# Mutations in a minibinder against bacterial phosphoheptose isomerase

Target, bacterial phosphoheptose isomerase: MDHLDGSAQAYFKRLEVVLASLDYQSFDNAVALVAQAQEDGKQIITLGNGGSSLTALHFITDWNKSIYLSTKRPFRGRTLVDNVGLTFAYANDVSFQDVFVEQLKNILNEGDLVIAISGSGNSENVLRAVRYANDHGAVTLGLCGYGGGTLMQIAQHVVWVNVNDMQLSEDIHSMFGHVVMQTLCFATTQEWSGRAQRRSAAGELNPNRTSAETGWPS

Starting binder: GPMTPPQRAGKKRGRAIIRDFVQAVLSGASDADVAARIREVLDEYADDPDMASARETLRRILAVLES

The two are predicted to dock like this:
């Protein structure tokens, strides 16, 4: 059937093509970053603009509840988009370009995971936050679309939706949040039963011991 | 270890080719025309080991276009 450019069927056909084009190893790697941050007792900090701010908020809503309840371990998720008063204060008193980085200066710890979401990959407030995070020992993950922008160049890890379409990019970024939640909840249900038994038999590691014994991978 | 120069070049070429086909579909090119062009690219790079990942991706796109 020839496509109907404004039809739902045509939109979903384009989405099917985008889904077929993805680098799924990068998604699996990014999921592993979230799992590792939780294991090491680190914060998982999200940020983004516009619709991506809502995506960043949605990640933390889903992850903080479901991954915590499933794993029975703290999930230290935080988002830089949930205090509108603080956002306006930094925008008014410093600059809009600094609304995320100024928040990071006040909370970021070495080894924390910073997840920055930008379809264009070129939003200055996102880039300043990622640069700061890189300079202060964080692990950085960029979710981008289009050509990846500067975000793809400076983030240590990326999930790149290689398409010049903001809505399709945003759809895939939103799906990533659900991939993380389901993968970590499902894997924990199966894997945690085995891991907990092995850890108990071998003398259980203190979560803070792991951070003292290892540096973050570069 | 890091990718070799041929592996980096193949990855970059593959990403560009995949991007062009995705954009063609999104811009309204017919599925049949895009599928035919994908088959030509698969033939062109059939024996290039540095394009294996790109070929796998192109086959997934092809399956969608022909479903």
């Amino acid at each position: 059937m020839d496509h109907l450019d404004g039809s739902a069927q045509a939109y979903f056909k384009r989405l099917e093509v985008v889904l077929a084009s993805l680098d799924y190893q990068s998604f699996d790697n990014a999921v592993a970053l979230v799992a590792q941050a939780q294991e090491d007792g680190k914060q998982i900090i999200t940020l983004g603009n516009g619709g991506s701010s809502l995506t960043a908020l949605h990640f933390i809503t889903d992850w903080n509840k479901s991954i915590y309840l499933s794993t029975k371990r703290p999930f230290r998720g935080r988002t830089l988009v949930d205090n509108v008063g603080l956002t306006f204060a930094y925008a008014n008193d410093v600059s809009f370009q600094d609304v995320f980085v100024e928040q990071l200066k006040n909370i970021l710890n070495e080894g924390d995971l910073v997840i920055a979401i930008s379809g264009s990959g070129n939003s200055e407030n996102v880039l300043r936050a990622v640069r700061y995070a890189n300079d202060h020992g964080a692990v950085t993950l960029g979710l981008c679309g289009y050509g990846g922008g500067t975000l793809m160049q400076i983030a240590q890890h990326v999930v790149w939706v290689n398409v010049n379409d903001m809505q399709l990019s945003e759809d895939i970024h939103s799906m990533f949040g659900h991939v993380v939640m389901q993968t970590l909840c499902f894997a924990t249900t199966q894997e945690w039963s085995g891991r907990a038994q092995r850890r108990s038999a071998a003398g259980e590691l203190n979560p803070n011991r792991t951070s003292a014994e290892t540096g973050w991978p570069s | 270890g890091p990718m070799t120069p041929p592996q980096r070049a193949g990855k970059k070429r593959g990403r560009a080719i995949i991007r062009d086909f995705v954009q063609a579909v999104l811009s309204g090119a017919s599925d049949a025309d895009v599928a035919a062009r994908i088959r030509e690219v698969l033939d062109e790079y059939a024996d290039d080991p540095d394009m294996a990942s790109a070929r796998e991706t192109l086959r997934r796109i092809l399956a969608v276009l022909e479903s």

The structures and binding effects described here, however plausible, were computed rather than measured.

## Arginine 15 to isoleucine

After mutation of arginine 15 to isoleucine, the binder showed a predicted gain in affinity over the starting design. Both side chains, in the binder's first helix, lay against target Trp160, so the contacts alone did not explain the gain. A shorter side chain without a positive charge may have suited the site better. Ile15 was carried forward.

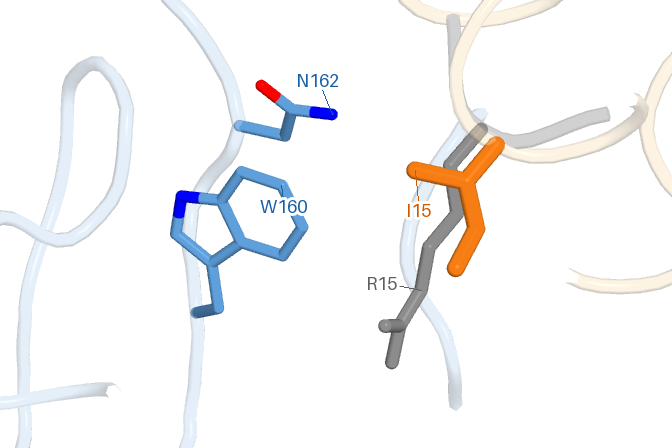
Arginine 15 (gray) to isoleucine (orange), with target Trp160 and Asn162 (blue). Only one of the repeated predictions is pictured each time, with dashes for its possible hydrogen bonds; the text follows the consensus of the predictions, so the two can differ.

## Valine 22 to leucine, arginine 60 to methionine and leucine 65 to tyrosine

This triple mutant was set against the best design so far, and its predicted binding was far inferior. Previously, binder Val22 had contacted target Val17 and Val163, while binder Leu65 only grazed Val17. Binder Arg60 had hydrogen-bonded to the target backbone at Ala20 and Leu22. The mutant could not be placed reliably on the target, so the cause remained unresolved, and all three mutations were dropped.

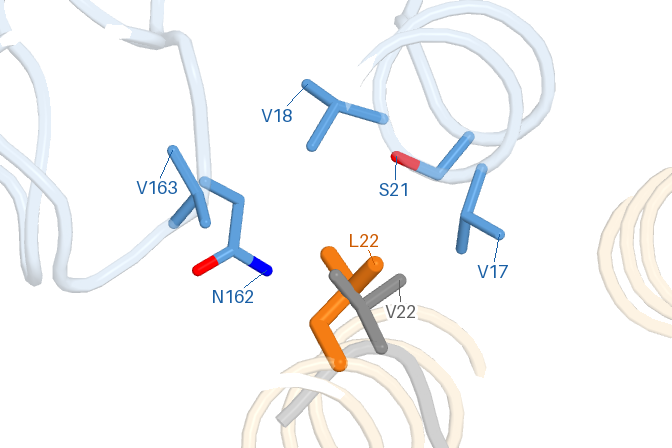
Valine 22 to leucine, with target Val17, Val18, Ser21 and Val163.

## Valine 25 to histidine

Valine 25 to histidine was judged neutral for predicted binding. The histidine, in the first helix, kept valine's contact with target Val17 and also reached target Arg14, while binder Val64 picked up target Lys13. The added contacts brought no evident benefit, and Val25 stayed.

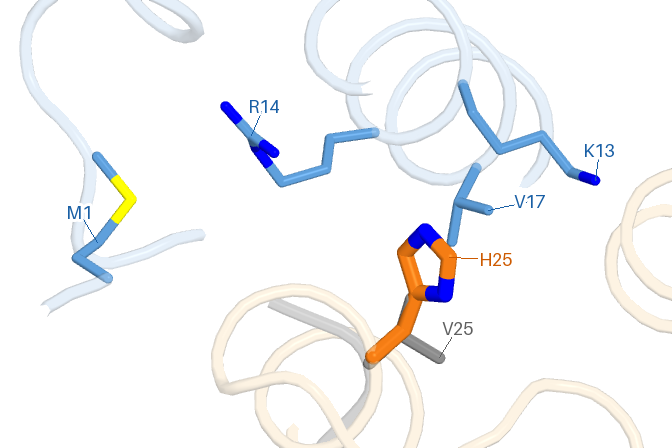
Valine 25 to histidine, with target Lys13, Arg14 and Val17.

## Isoleucine 15 to leucine, aspartate 31 to serine and arginine 60 to tyrosine

Carrying these three mutations, the binder formed a modelled interaction far weaker than that of the best design so far. Binder Leu15 still met target Trp160 and added a backbone hydrogen bond to target Asn162, while Ser31, in the second helix, made no lasting contact. Binder Tyr60 touched target Ala20 but lost arginine's hydrogen bonds and its contact with target Tyr24.

That loss was a plausible cause, although this design did not isolate it. New contacts elsewhere, including a salt bridge from binder Lys11 to target Asp23, did not compensate, and none of the mutations was kept.

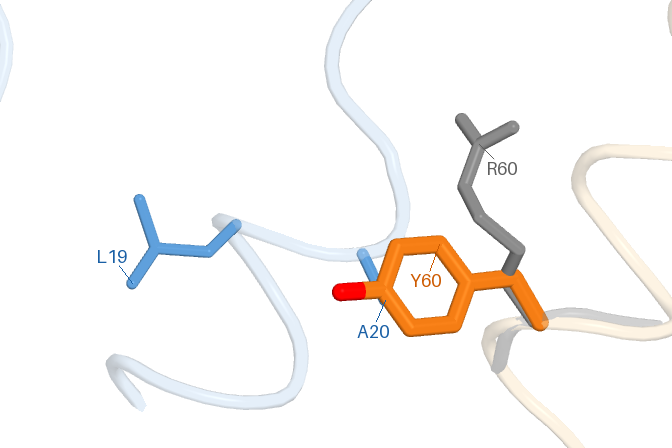
Arginine 60 to tyrosine, with the earlier binder overlaid on the new pose, near target Leu19 and Ala20.

## Arginine 19 to valine

Per the model, arginine 19 to valine impaired recognition of the target. Both residues contacted target Asn162 from the first helix, leaving no obvious structural explanation. A short, nonpolar side chain may have been a poor partner for that amide, and valine is also less favorable in helices. Arg19 remained.

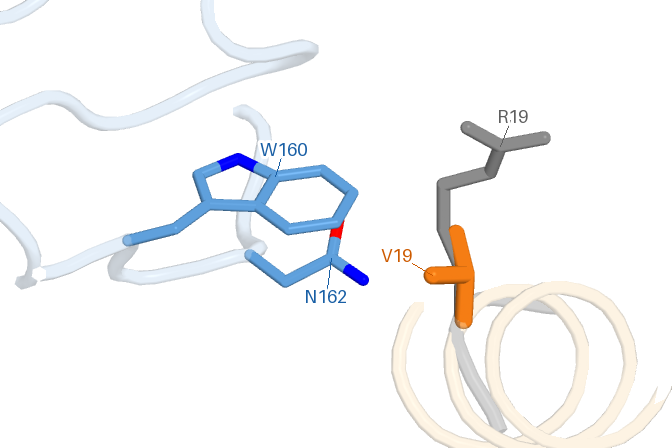
Arginine 19 to valine, with target Trp160 and Asn162.

## Serine 30 to proline

After mutation of serine 30 to proline, predicted affinity was on a par with that of the best design so far. Neither residue at this binder loop position engaged the target consistently, which probably accounted for the tolerance. The proline was not adopted.

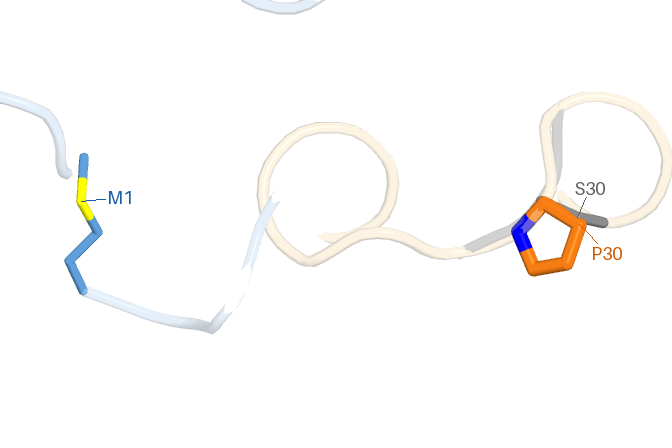
Serine 30 to proline, with target Met1.

## Leucine 26 to tyrosine

When the leucine 26 to tyrosine variant was compared with the best design so far, its computed binding was far poorer. Leu26, in the binder's first helix, had nestled against target Arg14, Val18 and Val163. Tyrosine kept Arg14, reached target Leu4 and Leu168, and hydrogen-bonded to target Asp165, but left both valines. Aliphatic packing on this hydrophobic patch seemed to matter more than the new polar bond, and Leu26 was retained.

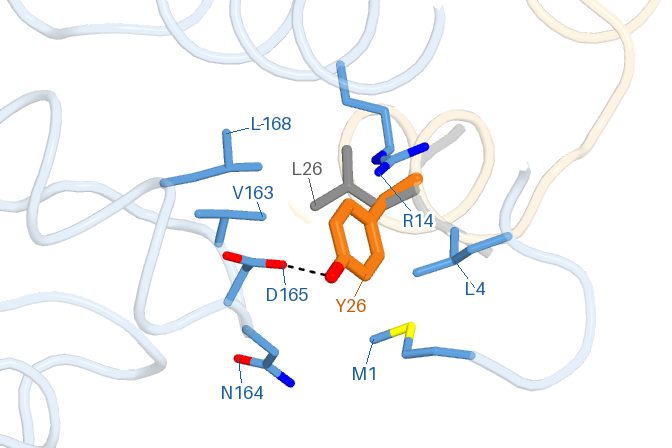
Leucine 26 to tyrosine, with target Leu4, Arg14, Val163, Asp165 and Leu168.

## Arginine 19 to histidine

Arginine 19 to histidine counted as a predicted win for binding. In the best design so far, arginine had simply rested against target Asn162. Histidine kept that contact and hydrogen-bonded to both the backbone and the side chain of Asn162. Its compact ring, able to donate and accept hydrogen bonds, probably matched this target loop better. His19 was carried forward with Ile15.

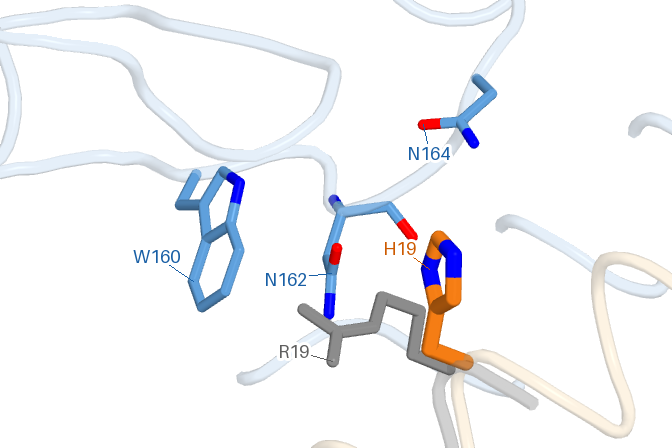
Arginine 19 to histidine, with target Trp160, Asn162 and Asn164.

## Serine 27 to aspartate

With serine 27 changed to aspartate, the modelled interaction matched that of the best design so far. Neither side chain made a persistent target contact from the first helix, so the added charge apparently had no partner. The design was set aside.

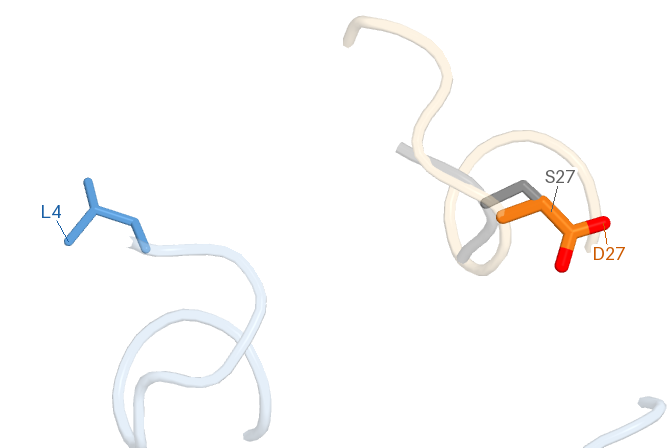
Serine 27 to aspartate, with target Leu4.

## Isoleucine 15 to aspartate, valine 22 to alanine and serine 27 to aspartate

According to the model, these three mutations together enhanced recognition of the target. Binder Asp15 stayed against target Trp160 and gained a backbone hydrogen bond to target Asn162. Binder Ala22 only brushed target Val17, where valine had packed, and binder Asp27 scarcely reached target Leu4. Elsewhere, binder Ile18, His19 and Leu26 gained contacts with target Ser21, Val163 and Val17, respectively.

The smaller alanine may have let the first helix settle closer, but no single mutation could be credited, and Asp27 alone had been neutral. All three were carried forward with His19.

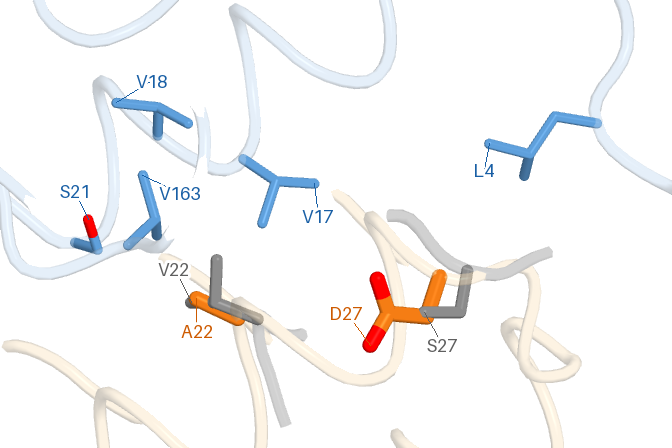
Valine 22 to alanine and serine 27 to aspartate, with target Leu4, Val17, Ser21 and Val163.

## Arginine 60 to leucine

After mutation of arginine 60 to leucine, the binder showed a predicted loss in affinity relative to the best design so far. From the third helix, leucine still touched target Ala20 but no longer reached target Tyr24. Its side chain also could not donate hydrogen bonds to the target backbone at Ala20 and Leu22, a likely reason for the loss. Arg60 was kept.

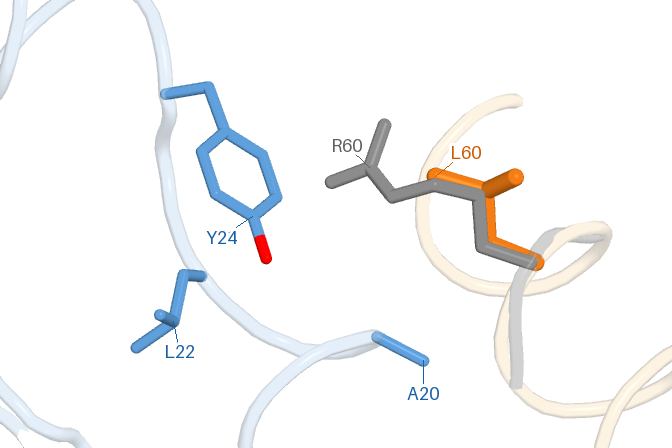
Arginine 60 to leucine, with target Ala20, Leu22 and Tyr24.

## Valine 64 to histidine

Valine 64 to histidine was judged a setback for predicted binding. The histidine, in the third helix, kept valine's contact with target Glu16 and added target Val17, but binder Ile18 parted from target Ser21. The bulkier ring may have shifted how the binder sat, and Val64 was retained.

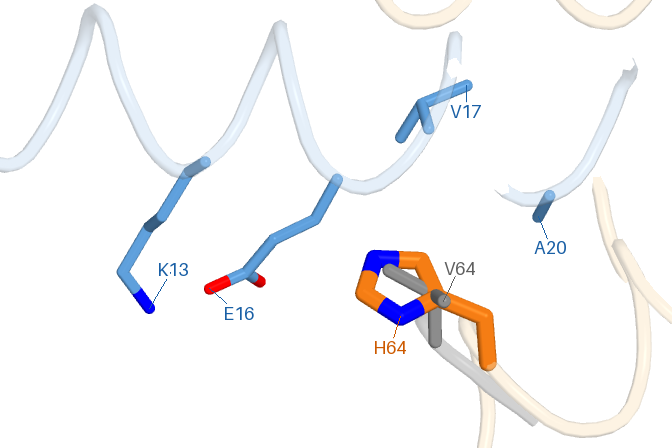
Valine 64 to histidine, with target Lys13, Glu16, Val17 and Ala20.

## Aspartate 15 to methionine, histidine 19 to methionine and isoleucine 61 to leucine

Set against the best design so far, this combination was computed to bind far less well. Both methionines lay against target Trp160, and Met19 still touched target Asn162, but both positions lost their hydrogen bonds to it. Binder Leu61 kept target Ala20 while trading target Ser21 for Val17. Either the lost bonds or the altered packing could have been responsible, and the mutations were discarded.

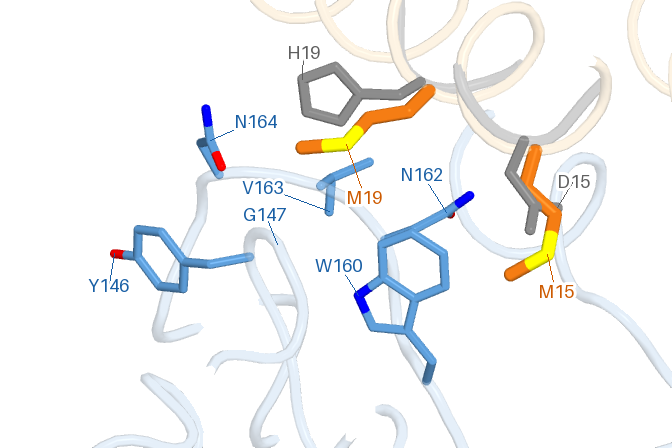
Histidine 19 to methionine and aspartate 15 to methionine, with target Trp160, Asn162 and Val163.

## Isoleucine 61 to histidine

With isoleucine 61 changed to histidine, the predicted interaction was far weaker than that of the best design so far. Ile61, in the binder's third helix, had covered the small target residues Ala20 and Ser21. Histidine met target Val17 instead, and binder Arg60 lost its packing against Ala20. A flat, polar ring apparently fitted this face of the target helix poorly, and Ile61 stayed.

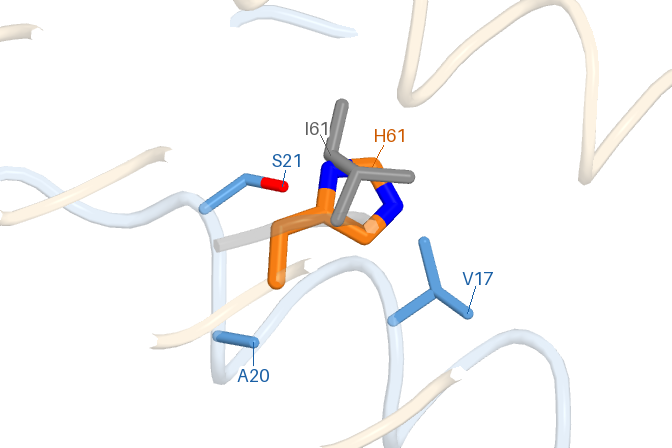
Isoleucine 61 to histidine, with target Val17, Ala20 and Ser21.

## Leucine 26 to tyrosine, aspartate 31 to proline and isoleucine 61 to valine

In the model, these mutations together severely impaired recognition of the target. Binder Tyr26 again hydrogen-bonded to target Asp165, this time giving up target Val17 and Val18. Proline removed the salt bridge between binder Asp31 and target Lys13, whereas binder Val61 preserved isoleucine's contacts. The tyrosine was a likely contributor, having been very costly alone, but the other mutations could not be cleared. None was kept.

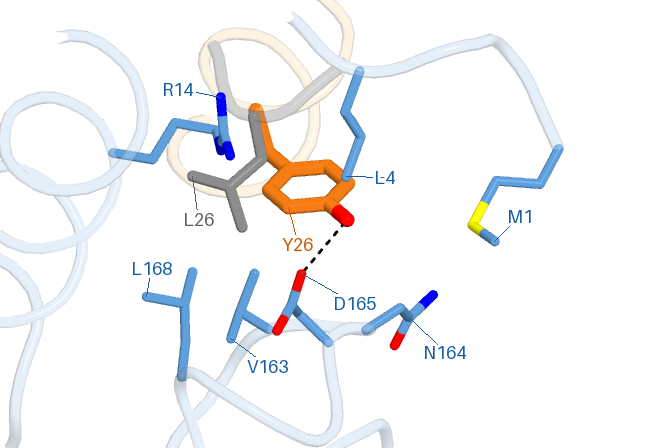
Leucine 26 to tyrosine, with target Leu4, Arg14, Val163, Asp165 and Leu168.

## Aspartate 15 to asparagine

After mutation of aspartate 15 to asparagine, predicted affinity was about level with that of the best design so far. Asparagine preserved both the contact with target Trp160 and the backbone hydrogen bond to target Asn162, suggesting that a negative charge was unnecessary here. Asp15 remained.

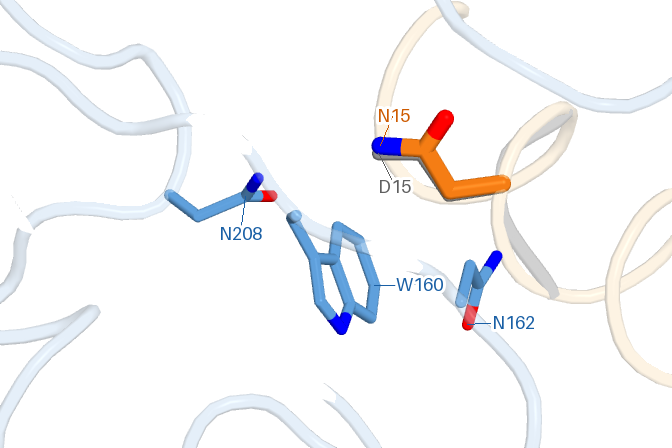
Aspartate 15 to asparagine, with the earlier binder overlaid on the new pose, near target Trp160, Asn162 and Asn208.

## The final design and the target's preferences

The best design overall carried arginine 15 to aspartate, arginine 19 to histidine, valine 22 to alanine and serine 27 to aspartate. It was predicted to bind far better than the starting design, and its interface was modelled with confidence.

Final binder: GPMTPPQRAGKKRGDAIIHDFAQAVLDGASDADVAARIREVLDEYADDPDMASARETLRRILAVLES

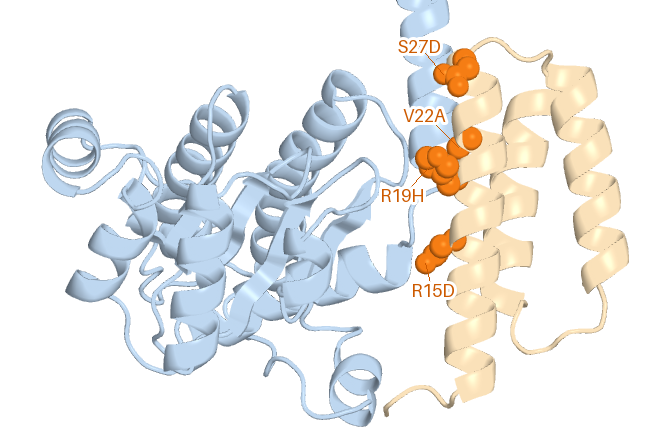
The final complex, with the target pale blue, the binder pale orange and the side chains that differ from the start as orange spheres.

In the binder's first helix, the predictions favored histidine at position 19, hydrogen-bonded to target Asn162, and leucine at 26, on the patch around target Val17, Val18 and Val163. At binder position 15, beside target Trp160, isoleucine outperformed arginine, and aspartate and asparagine served about equally alongside the small Ala22. In the third helix, the predictions favored arginine at 60 to bond with the target backbone, isoleucine at 61 over target Ala20 and Ser21, and a compact valine at 64. Binder Ile18, Gln23, Val25, Asp31 and Thr57 completed the modelled interface.

The predictions disfavored tyrosine at binder position 26, histidine at 61 or 64, valine at 19 and leucine at 60, while the single mutations at 25, 27 and 30 made little difference. Overall, they favored keeping aliphatic packing and the hydrogen bonds to the target backbone over reaching new residues with larger side chains.